# Fitting a minibinder to the helices of a minor tail protein

How does a small protein grip a surface that is both greasy and charged? This site on a minor tail protein is built from helices, with nonpolar side chains lying among lysines and acids. A binder must cover the nonpolar parts without stranding charges away from water.

The target: MDEVFTPLDDLRTPLEITNRMQWVLHYLRKATYVINELRDDFVEKKNAYLKASKTFQISIAGQGSREDRENRAQIEHWELYEAMTVAEKALQFAREKKSDLEAELSAIQSETKLVIAEQQLAGRIGA

The starting binder, a 68-residue minibinder: MAFKILMALFYLYKQADGGDKKAKKRLMNLMKRFGPNGDDEDDDEDFDDDGLSEEDLDYNEEQAEKLV

Every structure and binding effect described here is computed, and however plausible, none has been measured.

## L9A

L9, in the binder's first helix, rests against target F93 and A94. Suppose it were alanine. Would the design become a poorer binder?

No, it is predicted to be a better one, and L9A joins the running best. A9 still touches F93, while binder L6 gains target K97 and K98. Binder A2 loses target D100, and binder F10 loses target Y33. The smaller side chain may let the helix settle more comfortably.

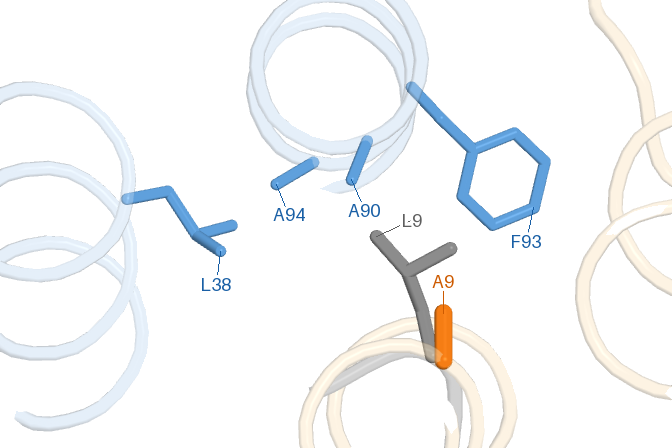
L9A near target L38, A90, F93 and A94, with the old side chain gray, the new one orange and target residues blue. Throughout, dashed lines are the polar contacts of just the one model drawn; only those that persist from model to model count as bonds in the text.

## P36S

The binder's loop residue P36 leans on target E96. Weaker or stronger: the design with P36S?

Neither, by prediction, so it is set aside. Serine hydrogen-bonds to E96 through both backbone and side chain, but these bonds may merely replace ones to water.

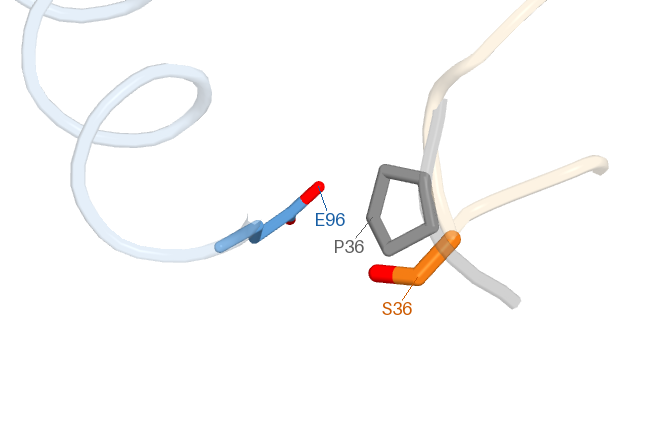
P36S beside target E96.

## A2L

A2, at the start of the binder's first helix, touches target L101. Does A2L help or harm binding?

Neither, really, in the model, and alanine stays. Leucine reaches target D100 as well as L101, but binder F3 loses L101 and binder L6 loses target K98. The gain and losses may cancel.

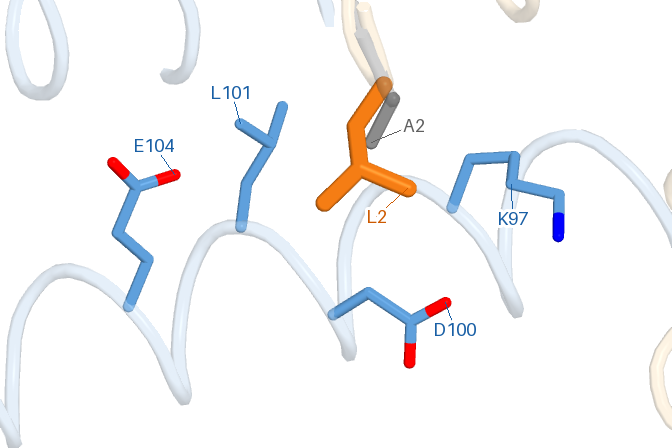
A2L with target K97, D100, L101 and E104.

## D17N + P36E

Binder D17, in the first helix, forms a salt bridge with target K45 but sits near the like charge of target D41. Binder P36 touches target E96. Would D17N + P36E make a poorer binder?

No, it is computed to be about as good, and neither replacement is kept. N17 gives up the salt bridge and hydrogen-bonds to D41, while binder K14 pairs with target E37. E36 touches E96, placing two acids together. One repulsion seems to be traded for another.

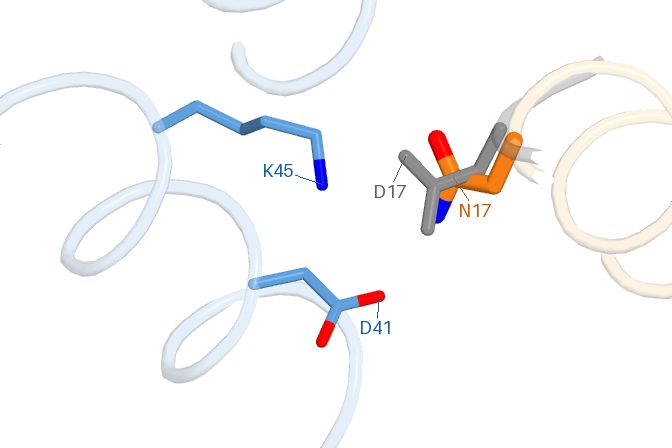
D17N with target D41 and K45.

## F3Y

The ring of binder F3 lies against target Y27, K30 and L101. Is binding weaker or stronger with F3Y?

Neither is predicted, and phenylalanine remains. Tyrosine meets the same residues, which suggests that the ring does the packing and the hydroxyl adds little.

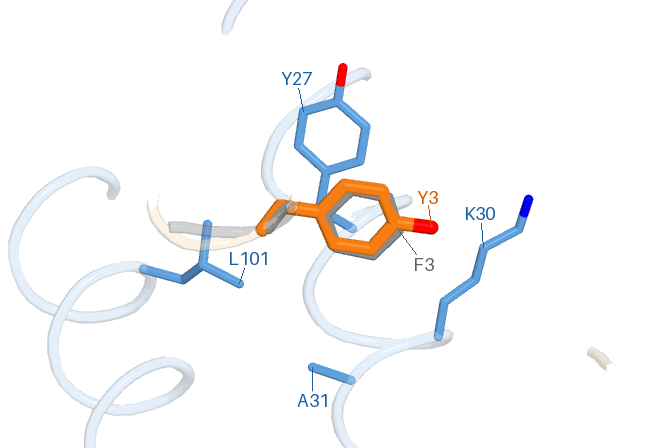
F3Y among target Y27, K30, A31 and L101.

## F10A + D17N

Binder F10, midway along the first helix, covers target V34, E37 and L38, while binder D17 pairs with target K45. Does F10A + D17N help or harm?

It harms predicted binding and is dropped. A10 only grazes V34, which binder M7 now contacts. N17 hydrogen-bonds to K45, and binder K14 switches from target D41 to E37. Since D17N was tolerated alongside P36E, the lost ring is the likelier cause, though F10A is not tested alone.

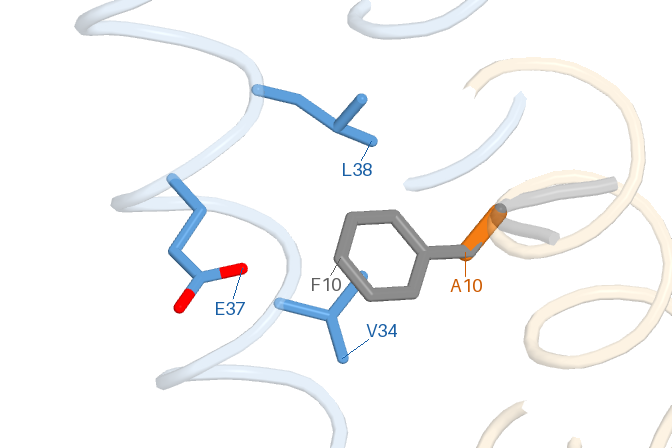
F10A facing target V34, E37 and L38.

## P36E

Binder P36 again starts in contact with target E96. Suppose P36E were the only replacement. Would binding suffer?

No, it is expected to stay about the same, so the running best stands. E36 packs against E96 and makes a backbone hydrogen bond to it, perhaps offsetting the repulsion between the acids.

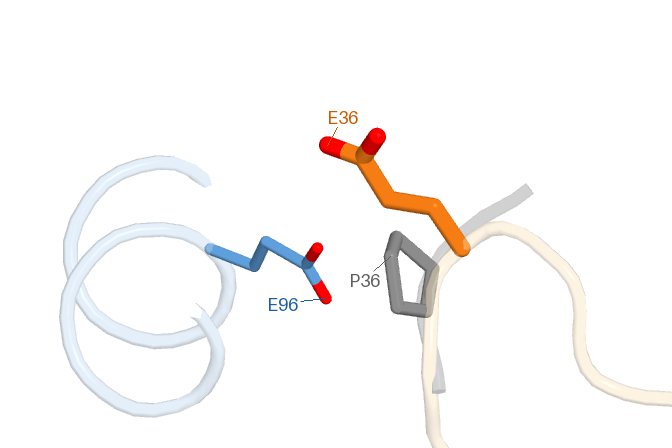
P36E next to target E96.

## F34P

F34, in the binder's second helix, packs against target F93, and its backbone hydrogen-bonds to target K97. Weaker or stronger with F34P?

Weaker, the prediction says, so F34 stays. Proline makes no lasting target contact, and binder P36 loses target E96. New contacts from binder M7 to target V34 and binder M31 to target A90 do not compensate. Proline removes the aromatic ring and probably also distorts the helix.

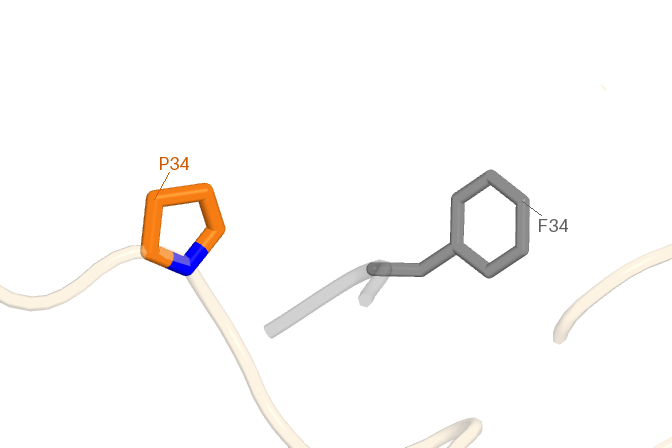
F34P with the old binder laid onto the new pose, and no target residue near enough to draw.

## M31L

Binder M31, also in the second helix, lies on target K89 and F93. Does M31L help or harm?

Neither, as modelled, and it is not adopted. Leucine keeps both partners, so a similarly sized nonpolar side chain appears to serve equally well.

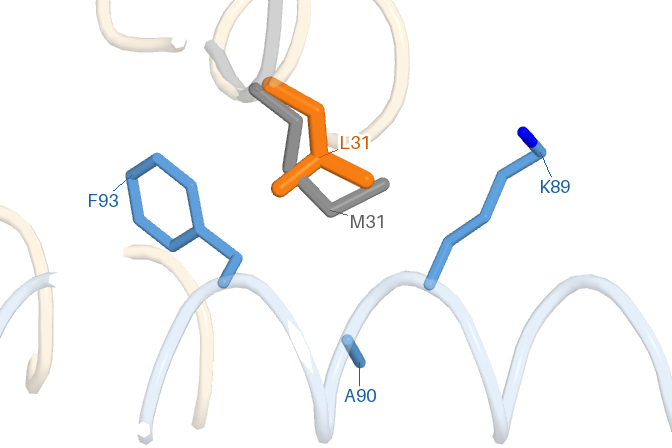
M31L with target K89, A90 and F93.

## F3V + F10V

Binder F3 covers target Y27, K30 and L101, and binder F10 covers target V34, E37 and L38. Would F3V + F10V leave a poorer binder?

Yes, a far poorer one by prediction, and both rings stay. V3 loses K30 and picks up target W23, while V10 keeps only V34. Binder A2 and L6 also shed contacts, although binder K14 and E65 gain polar links to target E37 and Y27, respectively. Valine is short and ill suited to helices, so both packing and helix stability may suffer, but the blame cannot be divided between the replacements.

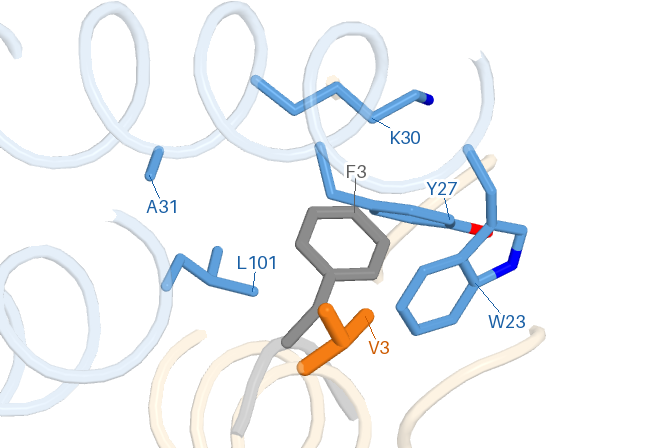
F3V with target W23, Y27, K30, A31 and L101.

## A2S + N37D

Binder A2 touches target L101, whereas binder N37, in a loop, has no steady partner on the target. Weaker or stronger with A2S + N37D?

Neither, as computed, and the pair is left behind. S2 keeps L101 and hydrogen-bonds to target D100, while D37 stays unengaged. A bond at the rim of the site probably gains little over water.

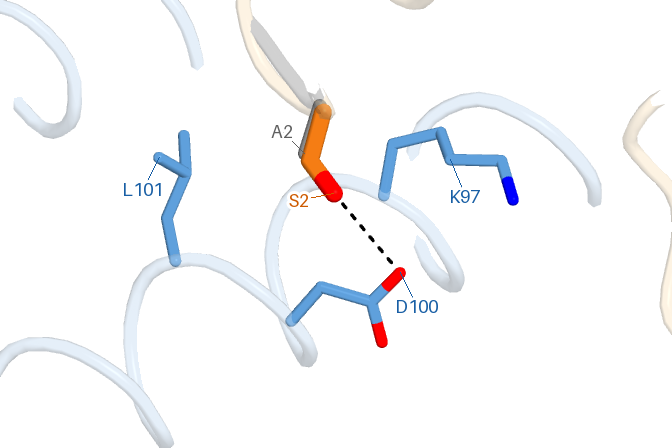
A2S near target K97, D100 and L101.

## V68L

V68, the binder's last residue, rests on target K30 and Y33. Does V68L help or harm?

Neither, really, according to the prediction, so valine is retained. Leucine touches the same residues, and its extra carbon apparently finds nothing more to cover.

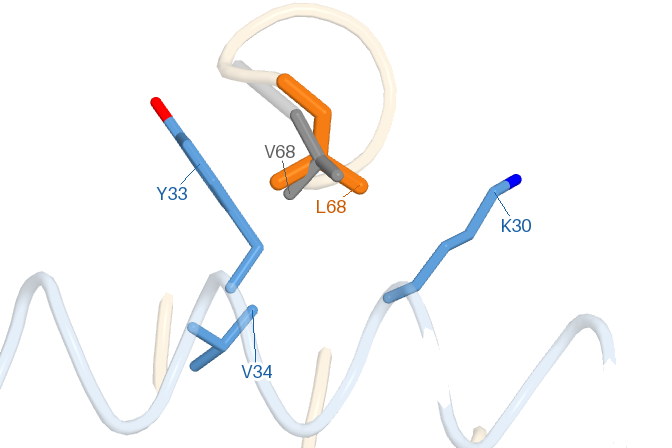
V68L with target K30, Y33 and V34.

## D17E + M31A

Binder D17 sits by target D41 and K45, and binder M31 packs against target K89 and F93. Suppose both D17E and M31A were present. Would this be a poorer binder?

Yes, it is predicted to be poorer and is discarded. E17 keeps the same attraction and repulsion. A31 touches only F93, and binder M28 takes up K89. Lost bulk at position 31 is a reasonable suspect, consistent with leucine being tolerated, but D17E may contribute.

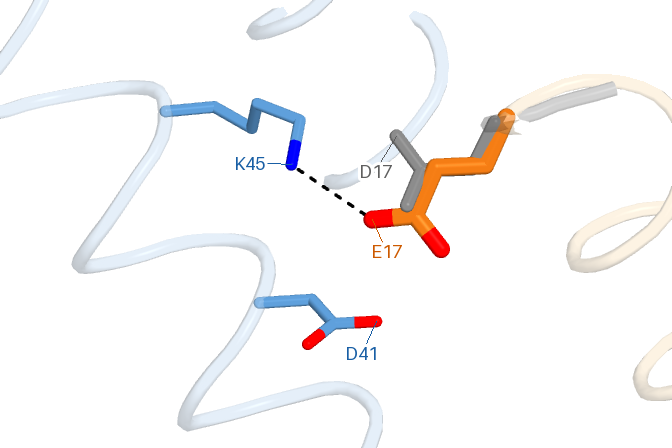
D17E with target D41 and K45.

## P36E + N60Y

Binder P36 contacts target E96, while N60, in the binder's third helix, has no steady target contact. Weaker or stronger with P36E + N60Y?

Stronger, in the model, and both replacements enter the running best. E36 lies against E96 despite their like charges, Y60 finds no lasting partner on the target, and binder M28 shifts from target V86 to K89. Because P36E alone made little difference, the gain points to N60Y or to the combination. The contacts do not explain it.

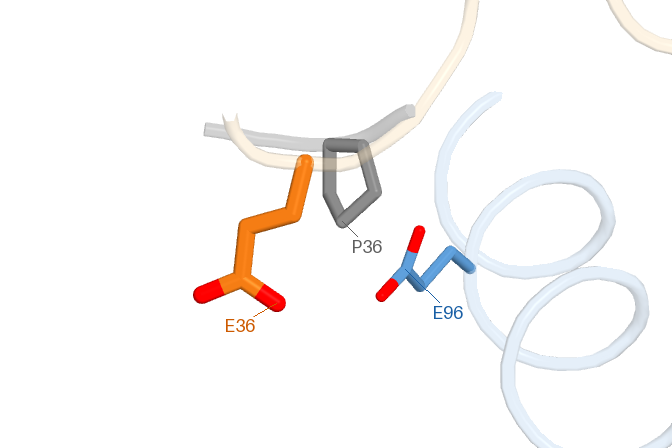
P36E alongside target E96.

## A9K + D17S

Binder A9 sits against target F93, and binder D17 bridges to target K45. Does A9K + D17S help or harm?

It harms predicted binding greatly and is rejected. The model finds no reliable placement for this binder, so new contacts cannot be described. A long, charged lysine plausibly fits badly where alanine outperformed leucine, but serine also removes the charge that paired with K45, and the effects cannot be separated.

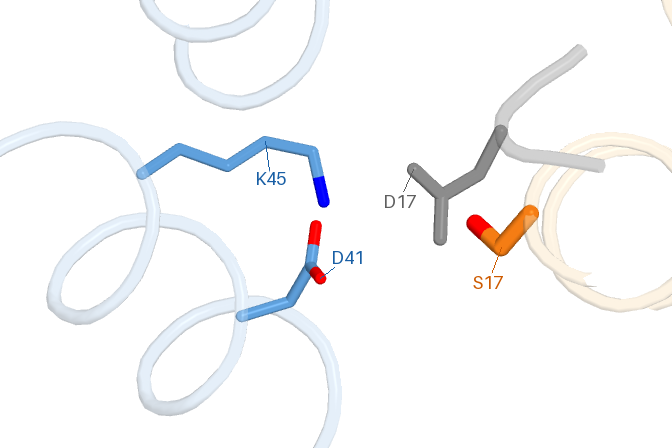
D17S with target D41 and K45.

## F10L + L67N

Binder F10 spans target V34, E37 and L38, while L67, in the binder's third helix, just brushes target Y33. Would F10L + L67N make a poorer binder?

Yes, the prediction is poorer, and neither is kept. L10 holds V34 and L38 but loses E37, which pairs with binder K14. N67 has no steady contact, binder E65 and V68 lose packing against target K30, and binder L6 loses target K98. Both a smaller side chain at position 10 and a loosened tail could contribute.

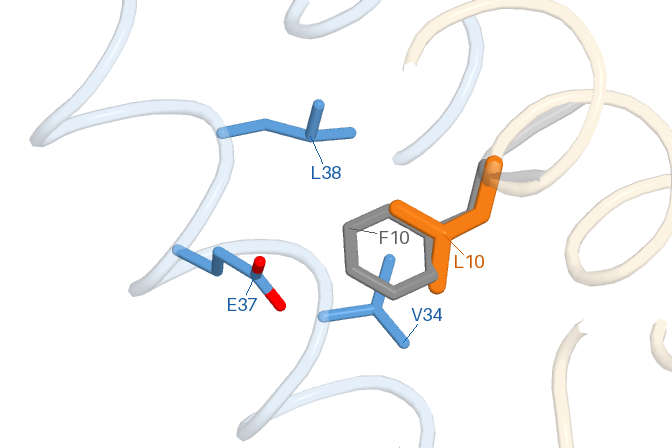
F10L facing target V34, E37 and L38.

## L9A + P36E + N60Y

The best design overall carries these three replacements. It is predicted to bind far better than the starting binder, with a confidently modelled interface.

Its sequence: MAFKILMAAFYLYKQADGGDKKAKKRLMNLMKRFGENGDDEDDDEDFDDDGLSEEDLDYYEEQAEKLV

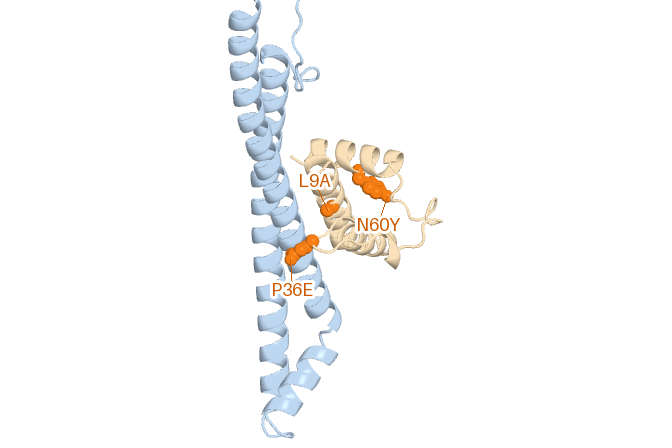
The final complex, with the target pale blue, the binder pale orange and side chains that differ from the start as orange spheres.

So what does this target want? The predictions favor a first helix that combines large nonpolar side chains with a small one at position 9, facing target F93. Binder position 3 takes phenylalanine or tyrosine against target Y27, K30 and L101. Position 10 favors phenylalanine over target V34, E37 and L38: every design that shrinks it fares worse, though each carries another replacement. Binder I5, L6 and Y13 also pack extensively but are never varied.

On the binder's second helix, the predictions favor methionine or leucine at position 31 and retaining F34, both against target F93. Salt bridges join binder K14, D17, K24 and E65 to target D41, K45, E82 and K30, respectively, though their individual worth is unsettled. Binder positions 2, 36 and 68 tolerate the replacements tried, and added hydrogen bonds at 2 and 36 bring no evident gain. Y60 with E36 is favored for reasons that remain unclear.

The predictions argue against proline at binder position 34 and, less conclusively, against lysine at 9, alanine at 31 and shrinking the rings at 3 and 10.